# Mutational analysis of a minibinder against a bacterial peroxiredoxin

The target was a thioredoxin-dependent peroxiredoxin from Alphaproteobacteria, a member of a family of peroxide-reducing enzymes.

Target sequence: MTLLAAGDTAPHVTLPRDGGEIVNLGDFAGKNVVLYFYPRDDTSGCTKEAIDFTQNLAEFDALNAVVLGVSKDPVKKHDKFVAKHDLKIALLADTDSDVCERYGVWVEKKMYGKTHMGIERATFLIGPDGKIKQIWRKVRVPGHVDAVLEALRA

The binding site was rich in basic side chains. It comprised a loop and helix running from Pro39 to Gly45, a pair of strands from Lys109 to Ile119 with Met111 and Tyr112 near the turn, and the flanking Lys77, Arg121 and Arg140. The binder, 63 residues long, met this surface with two helices.

Starting binder sequence: DMNKEKLEIYLDLFEIYYEEMENLIDIMEKKGATEKRRKRFAYLFSIWEYIIEKINELEKILQ

The two are predicted to dock like this:
């Protein structure tokens, strides 16, 4: 199986967001899209990442970029997560779909031979033409949002 | 369903402990793997193993 790379067309995304509205990746043609994948709502790293993106939305807007988060949590869990932390980014629910699988981020998480499936923290910067410009894999949250902004400015 | 609710809790815990272990690995790479840090890692790992065992049991029940 071949992982996605810069230059590839971003796989199709049609998912409900927090609030229930359906989001289609194709609706953002002409804009940069920061599509980030995170393991689970309301865990410490995932919360910090979402807050960091929210706090920098004005800079993303100035760079003609939208930020979309994806996990397998259902819409109702996203609703609670958004309300609890006053998040301003759209959170997409891959509960009953295979978007995480298509992006290659539904992986075995393992240490010393013990493993279970989960979402690899990753970010895909998708250009206005729908092609992937840059990928961050196995993301560690400190400094990550700033790195994405730097990539957009470049 | 109580088993579905339990599974969600263990999946949350799986990610929490996984991230703590990753953070501790980063600390040990930067500042050294002291005995205290190695013991902490072993503790986190034992809990994480238990969490995986519970996830697997619940997934079988919910199949």
């Amino acid at each position: 199986m071949t992982l996605l790379a810069a230059g590839d067309t971003a796989p199709h995304v049609t998912l409900p967001r927090d609030g229930g509205e359906i989001v289609n990746l194709g609706d953002f043609a002409g804009k940069n899209v920061v599509l980030y994948f995170y393991p689970r709502d309301d865990t410490s790293g995932c919360t910090k990442e979402a807050i960091d993106f929210t706090q920098n939305l004005a800079e993303f807007d100035a760079l003609n970029a939208v930020v979309l988060g994806v996990s397998k949590d259902p819409v109702k869990k996203h609703d609670k997560f958004v309300a609890k932390h006053d998040l301003k980014i759209a959170l997409l629910a891959d509960t009953d779909s295979d978007v995480c699988e298509r992006y290659g981020v539904w992986v075995e998480k393992k240490m010393y031979g013990k493993t279970h499936m989960g979402i690899e923290r990753a970010t895909f910067l998708i250009g206005p033409d729908g092609k992937i410009k840059q990928i961050w894999r196995k993301v560690r949250v400190p400094g990550h949002v700033d790195a994405v902004l730097e990539a957009l400015r470049a | 369903d109580m088993n579905k609710e339990k599974l969600e809790i263990y999946l949350d815990l799986f990610e929490i402990y996984y991230e703590e272990m990753e953070n501790l690995i980063d600390i040990m790479e930067k500042k050294g793997a002291t005995e205290k840090r190695r013991k902490r890692f072993a503790y986190l790992f034992s809990i994480w193993e238990y969490i995986i065992e519970k996830i697997n049991e619940l997934e079988k029940i919910l199949q």

Structures and binding effects alike were computed rather than measured, and are best read as plausible estimates. At each step a script mutated the parent, meaning the best design up to that point, and mutations were carried forward only when the variant became the new parent.

## Helix 1 against the Arg40 loop and the strands

Step 1 combined Leu11Lys and Tyr18Asp. In the parent, Leu11 rested against target Arg40, and Tyr18 against target Lys109 and Met111. Predicted affinity fell sharply, and the variant could not be placed reliably on the target. Losing an aromatic contact and bringing a positive charge next to Arg40 were both plausible causes, but their effects were not separated.

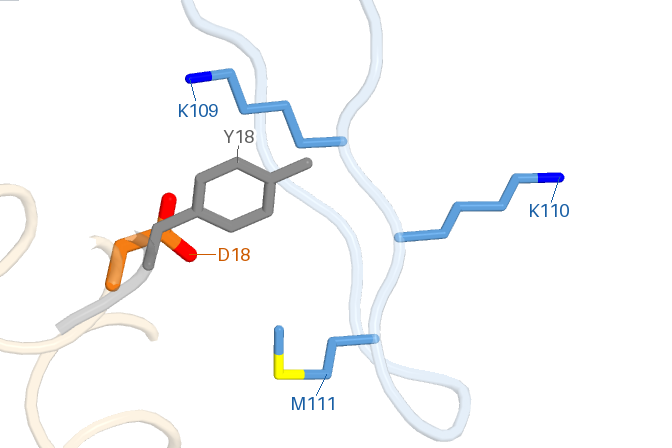
Tyr18Asp beside target Lys109, Lys110 and Met111, with the old side chain in gray, the new one in orange and target residues in blue. Only one of the repeated predictions is pictured each time, with dashes for its possible hydrogen bonds; only those that persist from model to model count as bonds in the text.

Step 2 introduced Ile16Asp at a position touching target Thr43. The mutation was predicted to improve binding, and the variant became the parent. Asp16 kept the Thr43 contact and added a hydrogen bond to the backbone of target Ser44, while binder Glu19 gained a salt bridge with target Arg121. Backbone amides at the start of a helix often welcome a carboxylate, which may explain the gain.

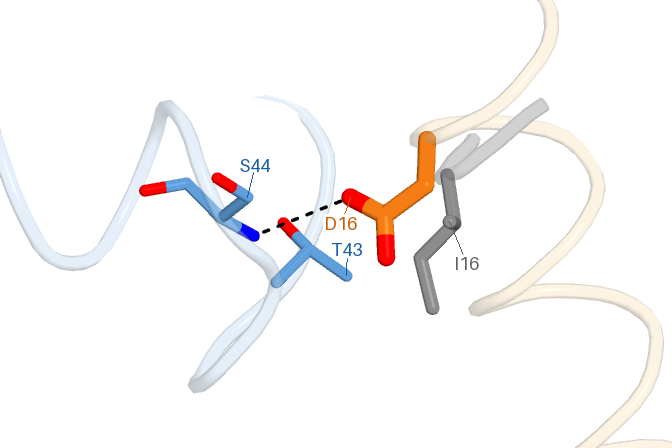
Ile16Asp beside target Thr43 and Ser44.

Step 3 paired Asp12Ser with Met21Leu. Asp12 had formed salt bridges with target Arg40 and Lys77 and touched Thr43, while Met21 lay against target Met111. Predicted affinity was essentially unchanged, and the parent was kept. Leu21 preserved the Met111 contact, but Ser12 only grazed its three neighbors, and binder Glu15 lost its packing against target Lys109. The contacts did not explain why these losses carried no net cost.

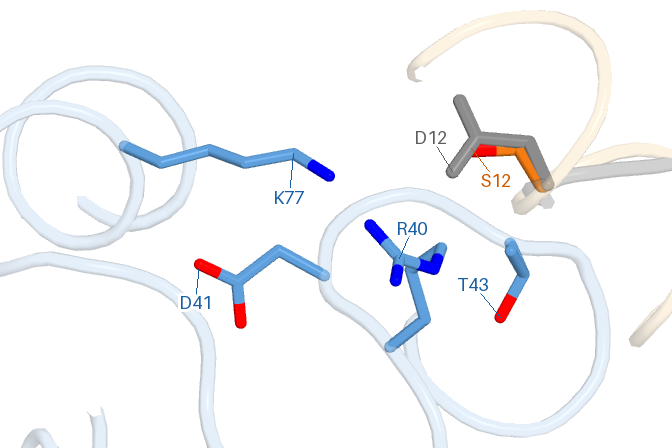
Asp12Ser with target Arg40, Asp41, Thr43 and Lys77.

In step 4, Leu11Tyr enlarged a side chain lying against target Arg40. The variant came out behind in the prediction. Tyr11 retained Arg40 and also reached target His116, so no lost contact accounted for the result. The larger, more polar ring may have fitted this space less well.

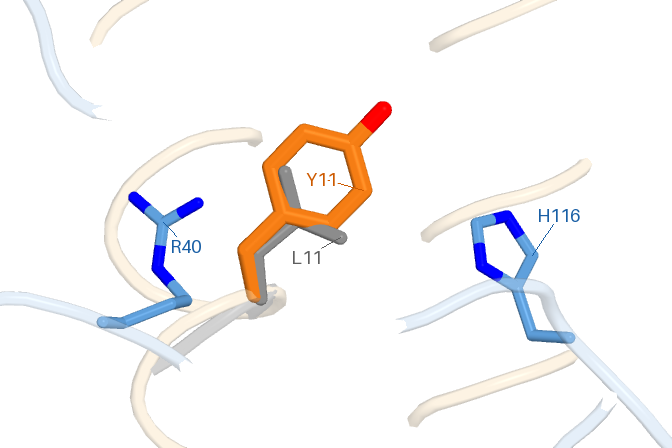
Leu11Tyr with target Arg40 and His116.

Step 5 made Asp16Ser and Tyr18Arg, replacing the binder's partners for target Thr43 and Ser44 and for target Lys109 and Met111, respectively. The pair was predicted to destabilize the complex severely, and no dependable binding geometry emerged. Arginine may have been repelled by the target's lysines, although removing the Asp16 carboxylate could also have contributed.

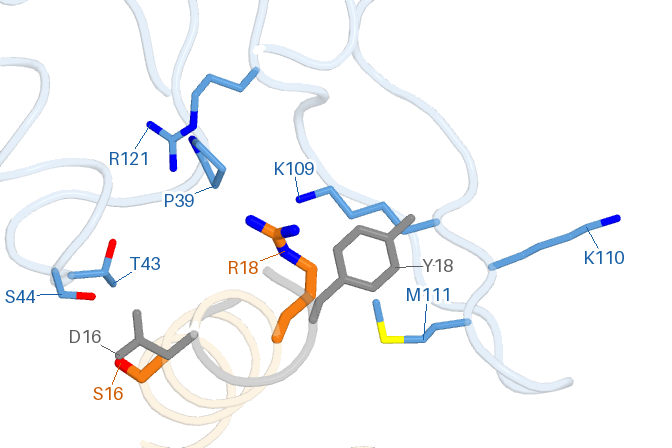
Tyr18Arg and Asp16Ser amid target residues including Thr43, Ser44, Lys109 and Met111.

Step 6 tested Glu19Ser, at the residue that formed a salt bridge with target Arg121. Predicted affinity decreased. Ser19 made no persistent contact with the target, presumably because a short, neutral side chain could neither reach the arginine nor complement its charge.

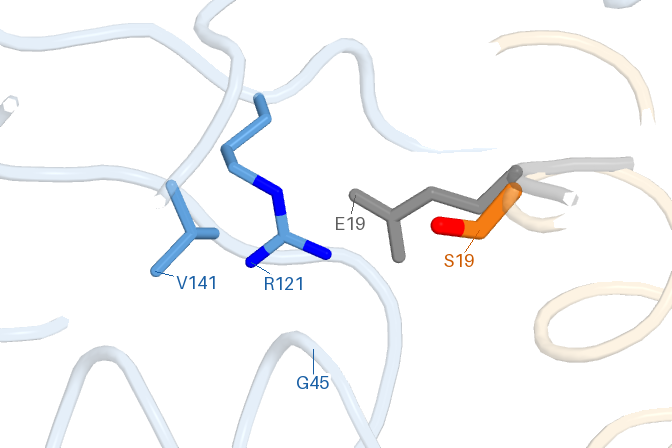
Glu19Ser with target Gly45, Arg121 and Val141.

## Polar and aromatic contacts on both helices

Step 7 combined Asp12Trp with Phe45Tyr. Asp12 had paired with target Arg40 and Lys77, and Phe45, on helix 2, had sat against target Met111, Tyr112 and Lys114. Together the mutations were predicted to impair binding. Trp12 touched target Arg40, Asp42 and Thr43 and hydrogen-bonded to the Asp42 backbone, but the salt bridges were gone, and Tyr45 no longer met Lys114. Either change could have been responsible.

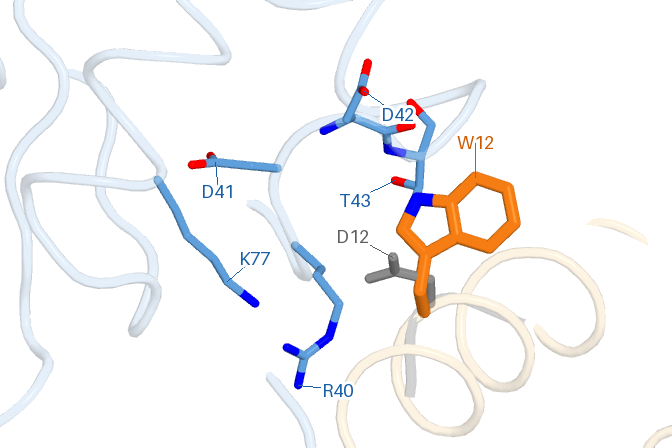
Asp12Trp with target Arg40, Asp42, Thr43 and Lys77.

Step 8 introduced Asn23Lys and Glu59Gln. Asn23 had only brushed target Arg140, whereas Glu59 had hydrogen-bonded to target His116. The variant came out far behind in the prediction. Both new side chains made only glancing contact with those partners, and binder Glu8 moved away from the like-charged target Asp73. The lost hydrogen bond may have mattered, as may the shift toward positive charge opposite a basic site.

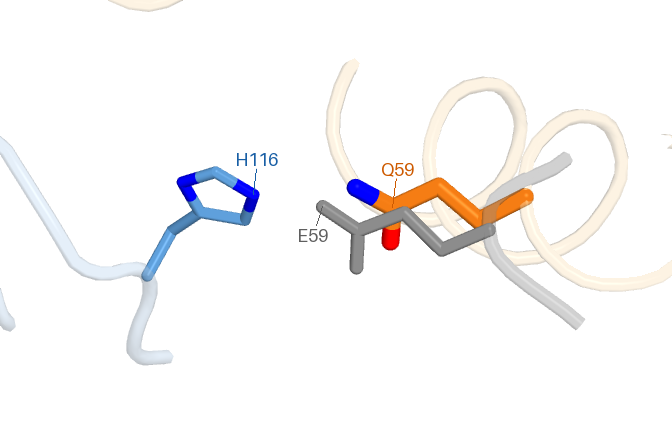
Glu59Gln beside target His116.

In step 9, Glu19Arg reversed the charge of the residue paired with target Arg121. A large fall in predicted affinity followed. Arg19 touched target Gly45 but lay close to target Lys48 and Arg121. Exchanging attraction for repulsion probably outweighed two other changes, a new hydrogen bond from binder Asp16 to target Ser44 and the separation of binder Glu8 from target Asp73.

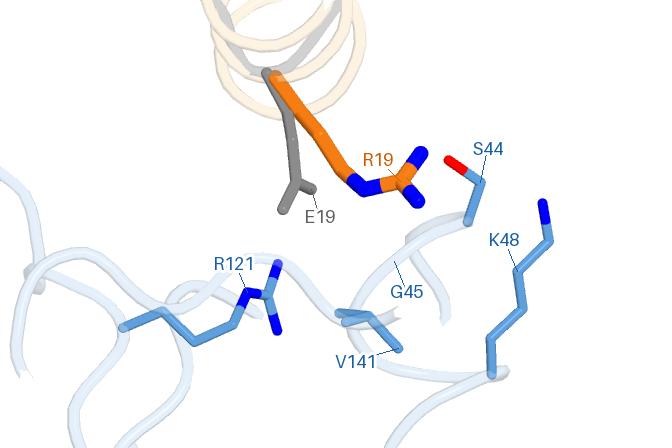
Glu19Arg with target Ser44, Gly45, Lys48, Arg121 and Val141.

Step 10 paired Asp16Lys with Tyr18Asn. The aspartate had bonded to the backbone of target Ser44, and the tyrosine had covered target Lys109 and Met111. The mutations were predicted to impair binding greatly, leaving the binder's placement uncertain. Lysine cannot accept a hydrogen bond as aspartate does, and asparagine offers little nonpolar surface, so both contacts may have suffered.

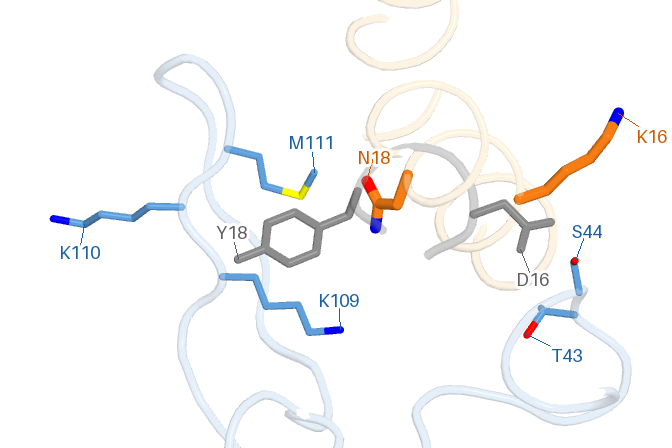
Tyr18Asn and Asp16Lys with target Thr43, Ser44, Lys109, Lys110 and Met111.

Step 11 combined Tyr18Trp and Glu22Ile. Tyr18 had contacted target Lys109 and Met111, while Glu22 had lain along target Arg140 and formed a salt bridge with it. Predicted affinity rose, and this variant, which retained Asp16, became the parent. Trp18 kept both contacts and added target Lys110, and Ile22 stayed against Arg140 without the charge pairing. Elsewhere, binder Glu8 drew away from target Asp73, and binder Glu15 lost its packing against Lys109. The broader ring plausibly covered the strand better, but neither mutation was tested alone.

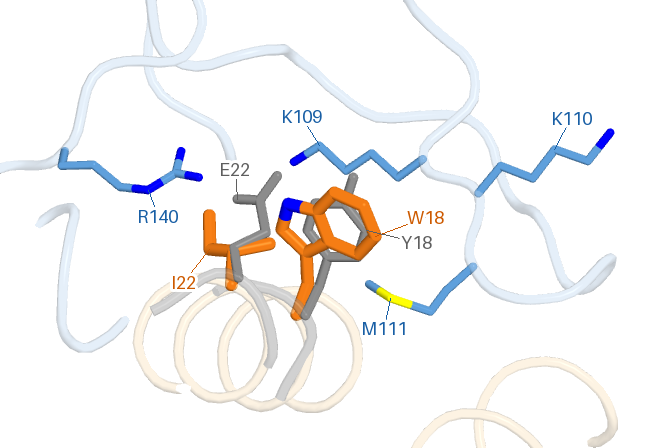
Tyr18Trp and Glu22Ile with target Lys109, Lys110, Met111 and Arg140.

## The strands from Lys109 to His116

Step 12 made Trp48Phe on helix 2, where the tryptophan had lain against target Met111 and Lys114. This was predicted to destabilize the complex strongly. Phe48 touched target Tyr112 instead, and binder Glu49 lost its salt bridge with Lys114. The smaller ring apparently could not hold the same arrangement against the strands.

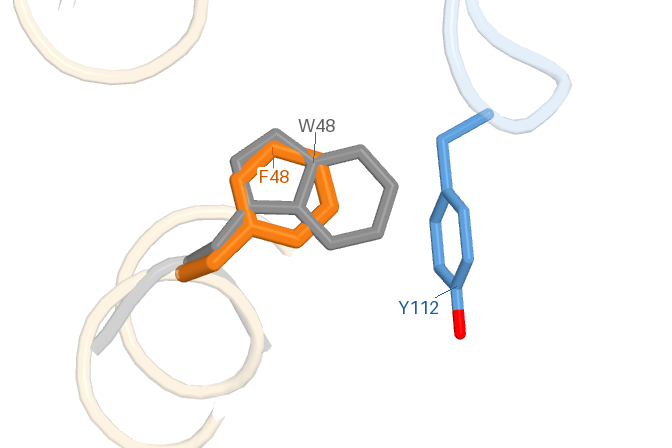
Trp48Phe near target Tyr112, with the parent binder superimposed on the variant's pose.

Step 13 tested Glu15Val. The glutamate had touched target Pro39 and Arg40 and formed a salt bridge with target Lys109. The variant came out about level in the prediction and was not adopted. Val15 lost the salt bridge, kept Pro39 and Arg40 and added target Thr43, while binder Glu8 gained a salt bridge with target Lys77. These gains may have offset the loss.

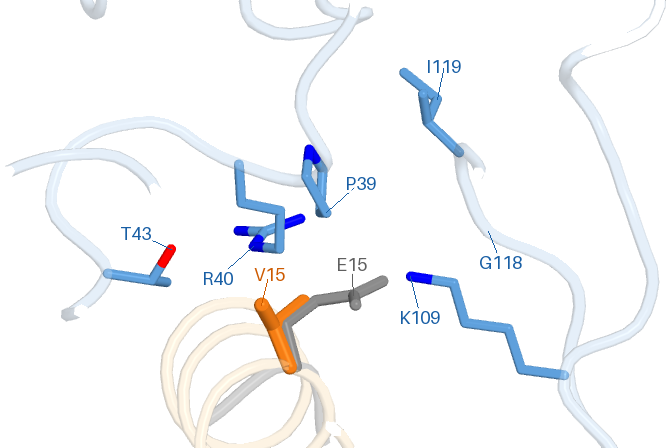
Glu15Val with target residues including Pro39, Arg40, Thr43 and Lys109.

Step 14 combined Phe45Lys with Ile52Tyr. Phe45 had contacted target Met111, Tyr112 and Lys114, and Ile52 had also touched Lys114. Predicted affinity decreased steeply. Lys45 retained only Tyr112, whereas Tyr52 kept Lys114 and hydrogen-bonded to the backbone of target Thr115. On helix 1, Ile22 gained contact with Met111, but Asp12, Phe14 and Ile25 lost target Thr43, Lys109 and Met111, respectively, suggesting that the binder had shifted as a whole.

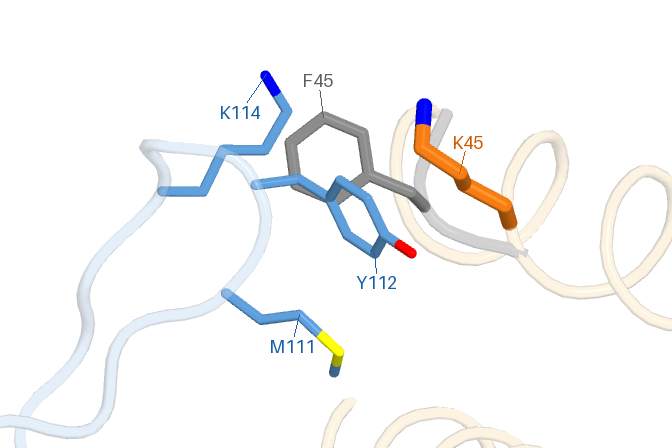
Phe45Lys with target Met111, Tyr112 and Lys114.

Step 15 joined Glu15Val and Phe45Lys, replacing the salt-bridge partner of target Lys109 and the ring against target Met111, Tyr112 and Lys114. The variant finished far behind the parent in the prediction. Val15 touched target Pro39, Arg40 and Thr43, and Lys45 again reached only Tyr112. Binder Asp12 lost Thr43, and binder Glu49 lost its salt bridge with Lys114. Because Glu15Val alone had been neutral, Phe45Lys was the likely cause, probably by removing nonpolar contact and adding positive charge near Lys114.

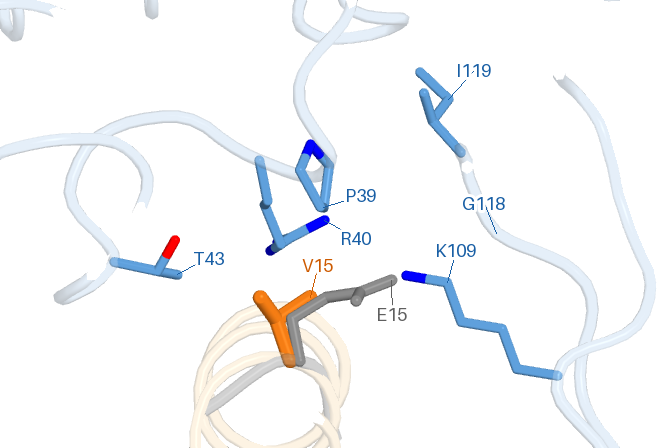
Glu15Val beside target Pro39, Arg40, Thr43, Lys109, Gly118 and Ile119.

In step 16, Asn56Gln lengthened a residue in marginal contact with target His116. Predicted affinity held roughly steady, and the parent was retained. Gln56 made a similarly faint contact with target Thr115, consistent with a peripheral position where neither amide contributed much.

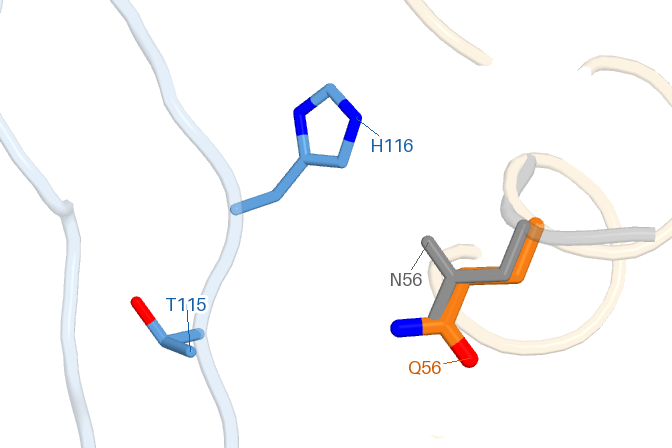
Asn56Gln with target Thr115 and His116.

## Arg121, Lys77 and the strand edge

Step 17 applied Glu19Arg to the parent carrying Trp18 and Ile22, in which Glu19 still paired with target Arg121. The mutation was predicted to impair binding severely, and this time no reliable bound arrangement was found. Charge repulsion, as inferred in step 9, remained the simplest explanation.

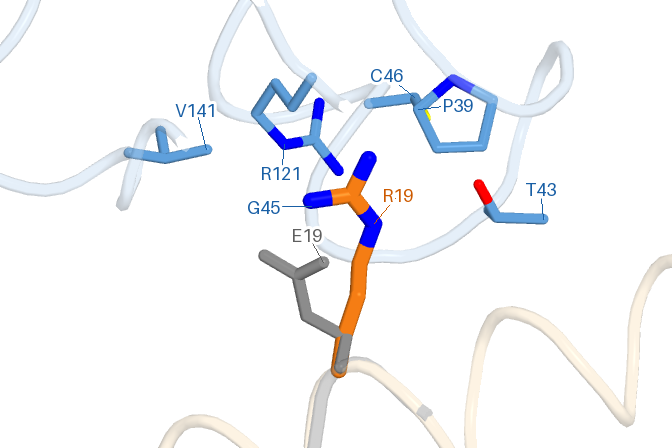
Glu19Arg near target Thr43, Gly45, Cys46 and Arg121, with the variant superimposed on the parent's pose.

Step 18 made Asp12Glu and Glu19Gln. Asp12 had bridged target Arg40 and Lys77, and Glu19 had paired with target Arg121. Predicted affinity fell. Glu12 still touched target Arg40 and Thr43, but kept only the Lys77 salt bridge and approached the like-charged target Asp42. Gln19 held Arg121 through a hydrogen bond alone. Poorer charge pairing at either position may have outweighed a new salt bridge from binder Glu8 to Lys77 and a new hydrogen bond from binder Asp16 to target Ser44.

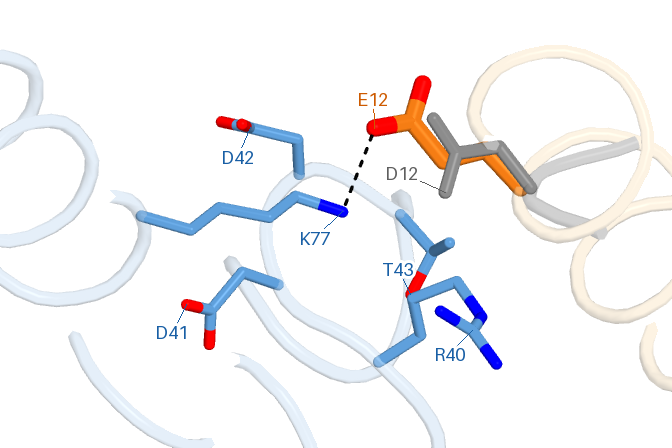
Asp12Glu with target Arg40, Asp42, Thr43 and Lys77.

Step 19 tested Ile52Tyr alone, at a residue resting against target Lys114. Predicted binding was about the same, and the parent was kept. Tyr52 retained Lys114, touched target Thr115 and hydrogen-bonded to its backbone, perhaps only repaying the cost of removing water from those groups. The result further implicated Phe45Lys in the loss at step 14.

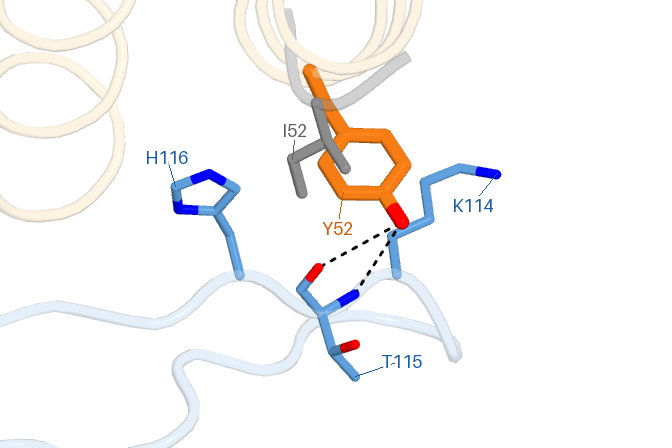
Ile52Tyr with target Lys114, Thr115 and His116.

## The interface as a whole

The best design was the variant from step 11, carrying Ile16Asp, Tyr18Trp and Glu22Ile. It came out far ahead of the starting binder in the prediction, and its interface was modelled with confidence.

Final binder sequence: DMNKEKLEIYLDLFEDYWEEMINLIDIMEKKGATEKRRKRFAYLFSIWEYIIEKINELEKILQ

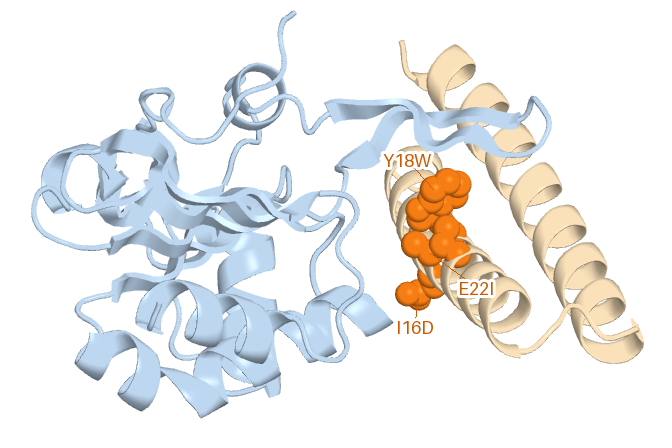
The final complex, with the target in pale blue, the binder in pale orange and the side chains that differ from the start as orange spheres.

The predictions favored a binder that offered acidic groups to the target's loop and helix region and large aromatic rings to its strands. On helix 1, this meant aspartate at position 16 for the target Ser44 backbone and glutamate at 19 for target Arg121. Around target Met111, it meant binder Trp18, Phe45 and Trp48, although the benefit of Trp18 was seen only together with Ile22. Leucine was preferred to tyrosine at binder position 11. Asp12 and Glu59 supplied further polar contacts, but their individual value was not isolated, and Ser12 was tolerated alongside Leu21. Binder positions 15, 52 and 56 accepted valine, tyrosine and glutamine, respectively, without a predicted gain.

The predictions argued most consistently against adding positive charge opposite this basic site. Every variant with a new lysine or arginine fell far behind, though only at position 19 was that change tested alone. They also disfavored shrinking Trp48, as well as every combination that removed the ring at 18 or 45, and extra contacts did not by themselves raise predicted affinity.